Side-chain swaps in a nanobody against a Cache domain-containing protein

The site on this Cache domain-containing protein posed a problem of mixed chemistry. Leucine, valine and phenylalanine side chains lay among acids, lysines and glycines, so a binder had to cover nonpolar surface while leaving charged groups and backbone with water or a partner.

Target sequence: MGTPEEAQAMSQKAAALVNEKGEEAFGVFAAKDGGFIEKDLYVFCMDLEGNMLSHAVKPDLVGKNLKDFNKYGDHLFQDMIKVASDSGEGWVDYKWPYPGSDEVKDKTSYIIKNDKGFFCGVGAYK

Starting nanobody: QVQLQESGGGLVQTGGSLRLSCKASGRTSSIILVAWSRQAPGKQREFVASILIKLGITYYSGSVKGRFTVSRDNAKETVYLQMNDLKPEDSAVYYCAAFAFVTGGGDTRIRRYWGRGTQVTVSS

All structures here were modeled, and the effects on binding are computed estimates that no experiment has tested.

The first mutant carried I32A in the binder's CDR1, where the isoleucine rested against E23 in a target helix. The swap weakened predicted affinity for the target relative to the starting design. No reliable pose emerged, so the new contacts were unknown, but alanine may have been too short to cover the same surface.

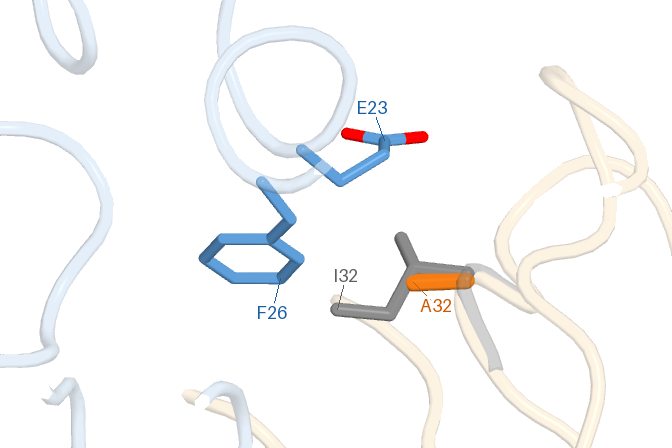
I32A beside target E23 and F26, with the old side chain in gray, the new one in orange and target residues in blue. Here and below, any dashes link polar atoms that lie close in one sampled model; the description keeps to bonds found in a majority of the models.

I32P replaced the same contact with target E23 by a proline. Against the target, this form was predicted to perform worse than the running best, still the starting design. Its placement was uncertain. Proline lacks isoleucine's reach and restricts the backbone, and either could have mattered.

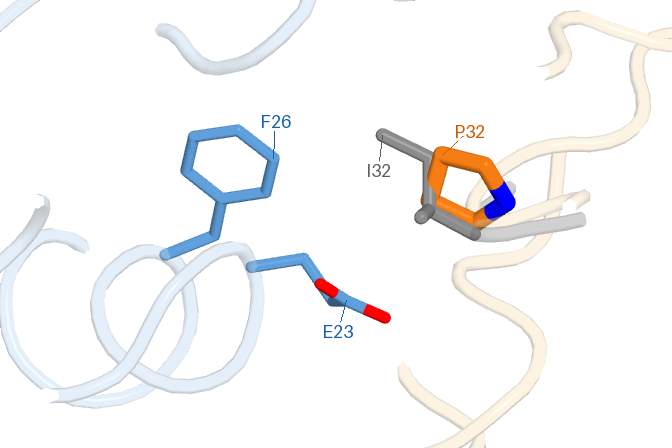
I32P with target E23 and F26.

I32N put an amide in place of the isoleucine lying against target E23. Checked in silico, it looked like a large downgrade. The model settled on no dependable pose. Asparagine is close to isoleucine in size, which suggested that nonpolar character mattered here, even beside a glutamate.

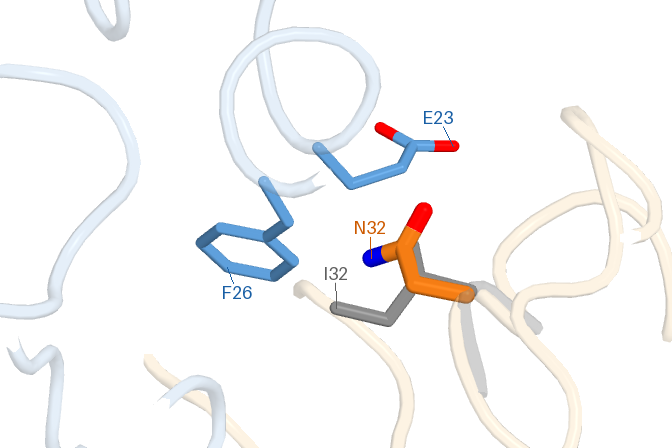
I32N laid onto the earlier design's pose, near target E23 and F26.

R112A removed a CDR3 arginine that both lay against target N51 and hydrogen-bonded to it. In predicted binding, the advantage went to the running best by a wide margin. The mutant could not be placed with confidence. Alanine can neither reach as far nor donate a side-chain hydrogen bond, so an anchor on the target strand was probably lost.

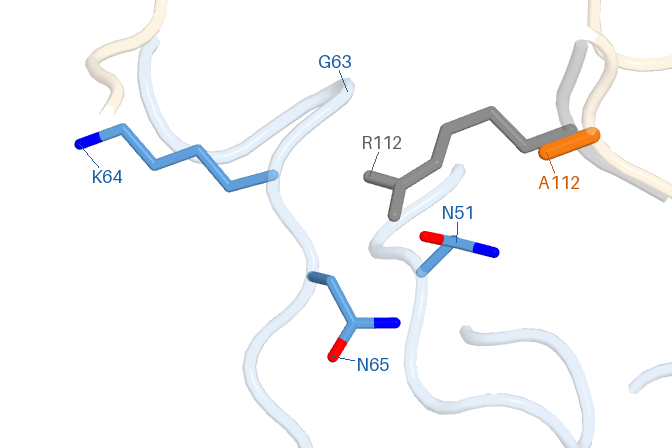
R112A with target N51, G63, K64 and N65.

Y59G removed the CDR2 tyrosine side chain that sat against target P59. For this mutant, binding was expected to be much stronger than the running best's, and the swap was carried forward. The glycine only grazed target P59 and D60, but contacts shifted elsewhere. Binder F47 traded target D60 for G63, binder L55 moved from target E24 to F26 and G27, and binder F99 lost target G63. The ring may have been propping the nanobody away from a better seat.

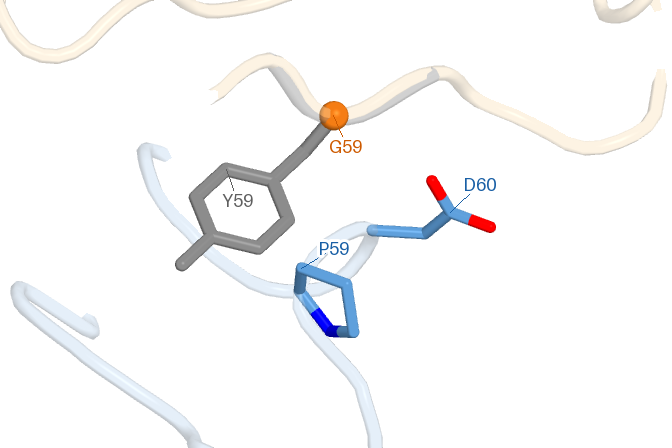
Y59G near target P59 and D60, with the old binder laid onto the new pose.

L55D changed the CDR2 leucine that now touched target F26 and G27. The swap greatly improved predicted affinity and joined Y59G in the running best. The aspartate stayed against target G27 and hydrogen-bonded to its backbone, while binder L33 shifted from target V62 to L53. Glycine leaves its backbone accessible, so a compact polar side chain plausibly suited this spot better than leucine.

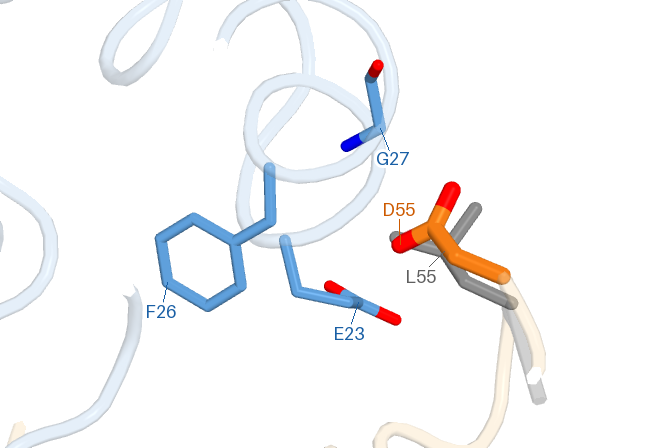
L55D with target E23, F26 and G27.

R109K altered a CDR3 arginine that had formed a salt bridge with target E49 at the start but now only brushed target K116 and G117. The lysine form performed on a par with the running best in the model and was not kept. It made slight contact with target K116 alone. So peripheral a position apparently had little preference between the two cations.

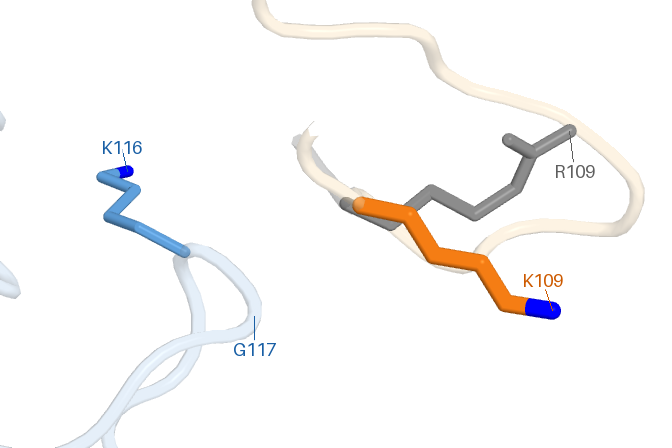
R109K with target K116 and G117.

G59Y restored the tyrosine where glycine skimmed target P59 and D60, this time with binder D55 present. Checked computationally, it looked like a severe downgrade. No trustworthy pose came back. The result agreed with the idea that the ring hindered seating, and the preference for glycine held with either leucine or aspartate at binder position 55.

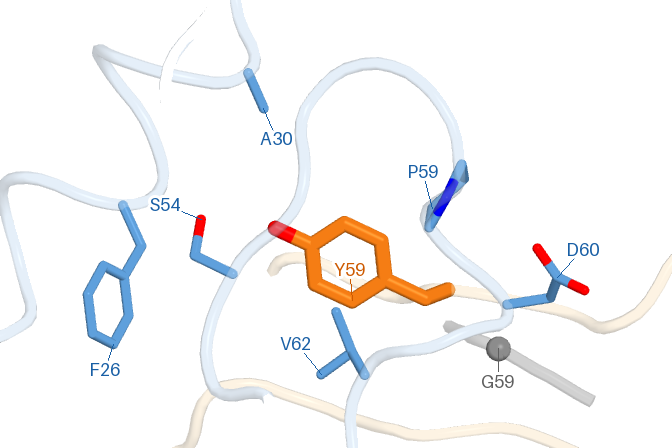
G59Y among target F26, A30, S54, P59, D60 and V62.

L33T changed the CDR1 leucine that leaned on L53 in a target strand. Compared for predicted binding, the running best held a large advantage. The mutant's contacts could not be assigned reliably. Threonine is shorter and carries a hydroxyl, so it likely made a poor partner for the target's leucine.

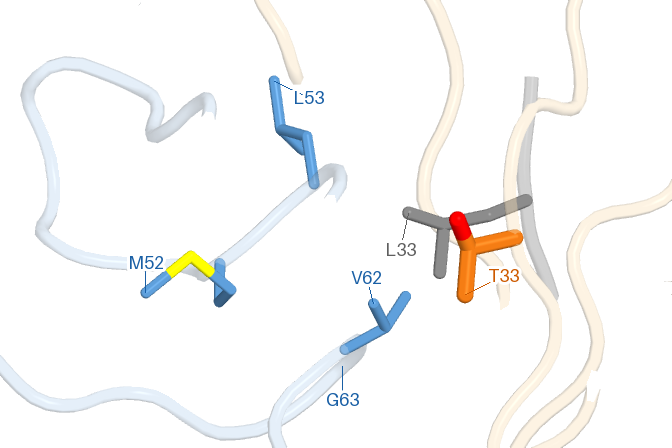
L33T with target M52, L53, V62 and G63.

I110R placed an arginine in CDR3 where isoleucine nestled against target L53 and F118. Binding was expected to be far weaker than the running best's. The bound arrangement was unresolved. Although target D47 and E49 lay nearby, any attraction to them apparently could not pay for putting a long, charged side chain on a nonpolar patch.

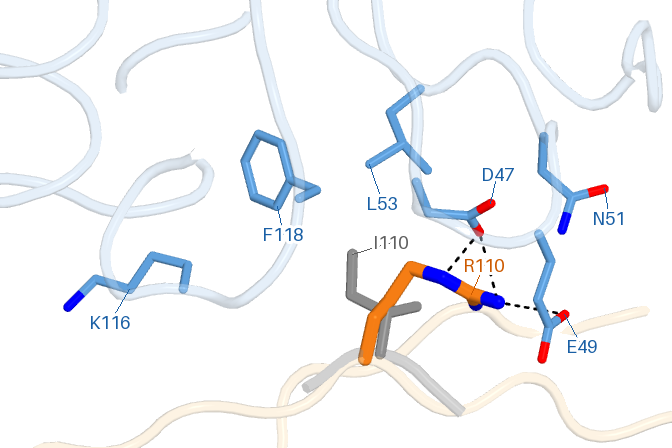
I110R among target D47, E49, N51, L53, K116 and F118.

I32D introduced an acid where the binder's isoleucine still met target E23. The swap sharply weakened predicted affinity. There was no credible pose to inspect. Repulsion from the glutamate was possible, but neutral asparagine had also fared very badly, so polarity alone may have been enough.

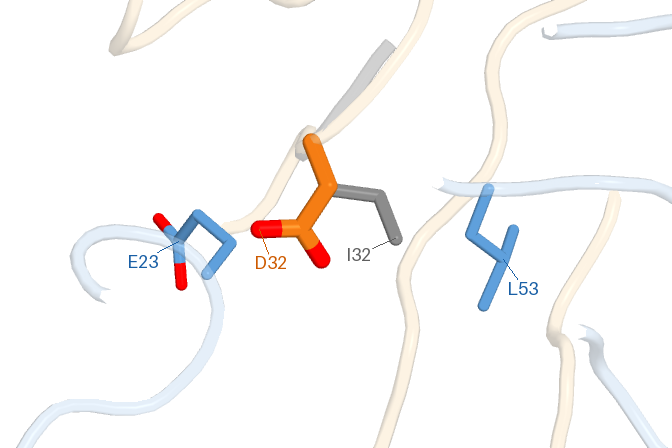
I32D laid onto the earlier design's pose, near target E23 and L53.

D55N neutralized the binder aspartate that touched target G27 and hydrogen-bonded to its backbone. Against the target, the amide form was predicted to do about as well as the running best, and aspartate stayed. Asparagine kept the G27 contact without the hydrogen bond, while binder I32 gained target F26 and binder F47 lost target V62. Neither the charge nor that bond seemed essential, so the earlier gain may have come mostly from exchanging leucine for a small polar group.

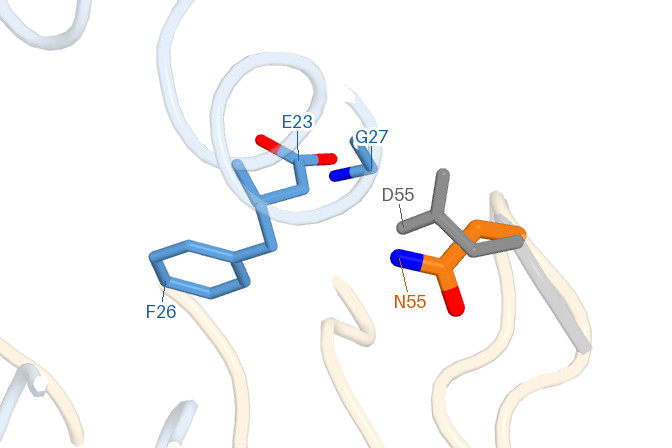
D55N with target E23, F26 and G27.

L33F put an aromatic ring where the binder's leucine met target L53. In silico, it looked like a major downgrade. The model offered no firm placement. Since threonine had also cost heavily, the position seemed to need leucine's size and shape as well as its nonpolar character.

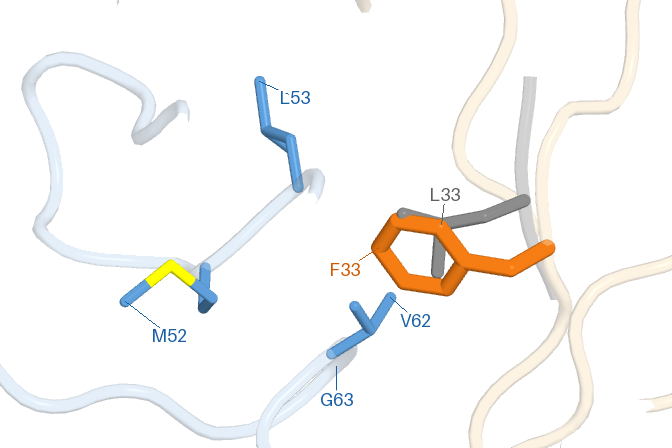
L33F with target M52, L53, V62 and G63.

I32V trimmed one carbon from the binder isoleucine next to target E23. Predicted binding against the running best came out as a tie, and isoleucine was retained. Valine touched both E23 and F26 of the target. Alone among the replacements tried here it preserved a branched hydrocarbon, which probably fitted against the carbon stem of the glutamate and the neighboring ring.

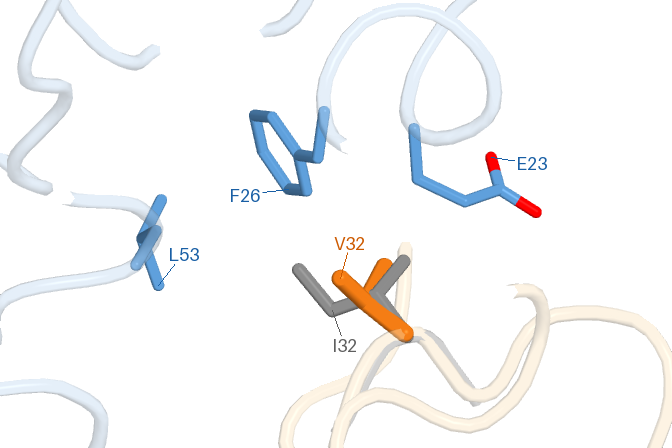
I32V with target E23, F26 and L53.

S50D changed a CDR2 serine that hydrogen-bonded to the backbone of target V62. For this mutant, expected binding was much weaker than the running best's. The nanobody adopted a different pose, in which the aspartate lay against target K13 and formed a salt bridge with it. A larger, charged group unable to donate a hydrogen bond probably did not fit the original site, and the new ion pair did not make up for leaving it.

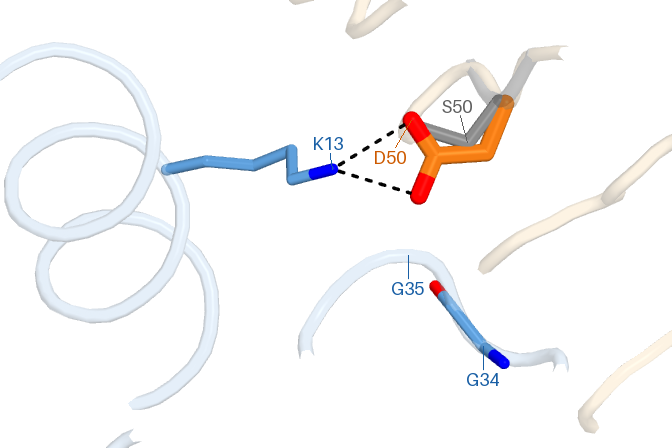
S50D near target K13, G34 and G35, with the old binder laid onto the new pose.

I110Y exchanged the binder isoleucine on target L53 and F118 for tyrosine. The swap greatly reduced predicted affinity for the target. Its pose remained in doubt. An aromatic ring might seem a natural partner for F118, but tyrosine and arginine are both longer and more polar than isoleucine, and the patch appeared to prefer a compact hydrocarbon.

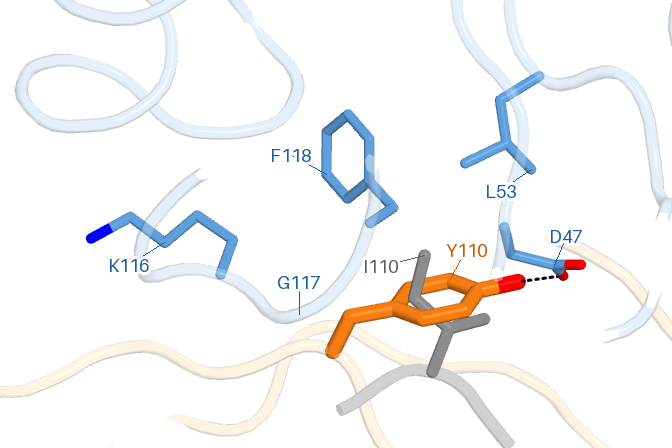
I110Y among target D47, L53, K116, G117 and F118.

L52Y enlarged the CDR2 leucine that spanned target F26 and V62. The tyrosine form was predicted to perform worse than the running best. It kept both contacts and added a hydrogen bond to the backbone of target L53. Binder I32 gained target F26, binder F99 gained target L53, and binder L33 moved from target L53 to V62. Meanwhile binder K54 lost its contact with target E23, and binder D55 lost its hydrogen bond to target G27. The ring may have nudged CDR2 off the helix, although D55N had shed the same bond harmlessly, so the contacts did not fully explain the result.

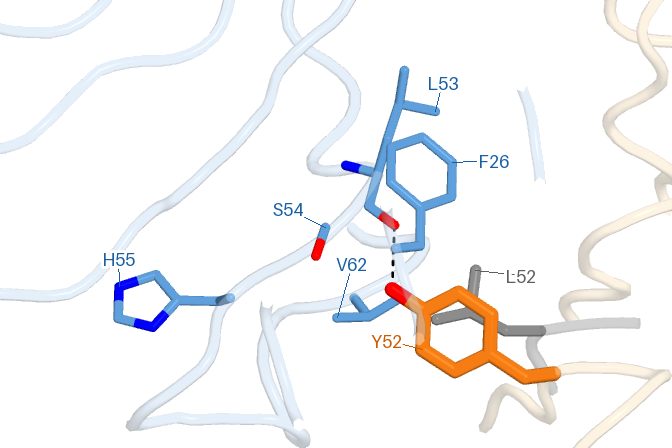
L52Y with target F26, L53, S54, H55 and V62.

A35T changed a CDR1 alanine that only just reached target G63. Checked in the model, it looked like a wash, and alanine stayed. Threonine made fuller contact with G63, and binder L33 slid from target L53 to V62. There seemed to be room for a slightly larger residue but little to gain from filling it.

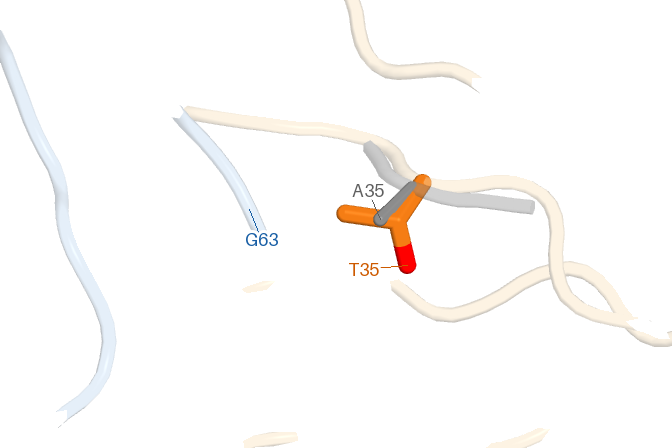
A35T with target G63.

The best design overall was Y59G+L55D. It was predicted to bind far better than the starting nanobody, and its interface was modeled with confidence.

Final nanobody: QVQLQESGGGLVQTGGSLRLSCKASGRTSSIILVAWSRQAPGKQREFVASILIKDGITGYSGSVKGRFTVSRDNAKETVYLQMNDLKPEDSAVYYCAAFAFVTGGGDTRIRRYWGRGTQVTVSS

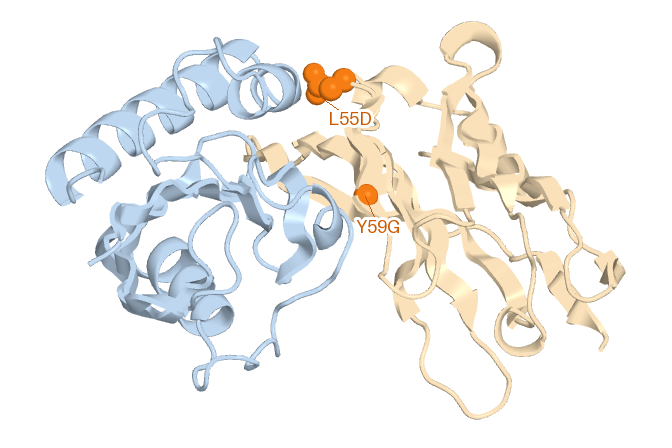
The final complex, with the target in pale blue, the binder in pale orange and the changed residues of Y59G+L55D as orange spheres.

For this target, the predictions favored closely fitted aliphatic side chains on the binder: isoleucine or valine at 32 against target E23, leucine at 33 on target L53, leucine at 52 across target F26 and V62, and isoleucine at 110 on target L53 and F118. They also favored keeping binder S50 and R112, which hydrogen-bonded to the target's V62 backbone and N51, respectively. The predicted gains came from glycine in place of tyrosine at binder position 59 and from a small polar residue at 55 facing target G27, where aspartate and asparagine served about equally.

Other binder residues supported the modeled interface but were never varied. F47 covered target V62 through K64, F99 met target N51, F101 touched target E23, K116 and F118, and T108 met target K116. Binder K54 and K65 formed salt bridges with target E24 and D60, respectively, and the backbone of binder Y60 hydrogen-bonded to target D60.

On the binder, the predictions argued against alanine, proline or polar residues at 32, threonine at 33, charge at 50 or 110, truncation of R112, and the aromatic rings tried at 33, 52, 59 and 110. They favored side chains that let the whole nanobody sit well, and an added hydrogen bond or salt bridge was no assurance of stronger predicted binding.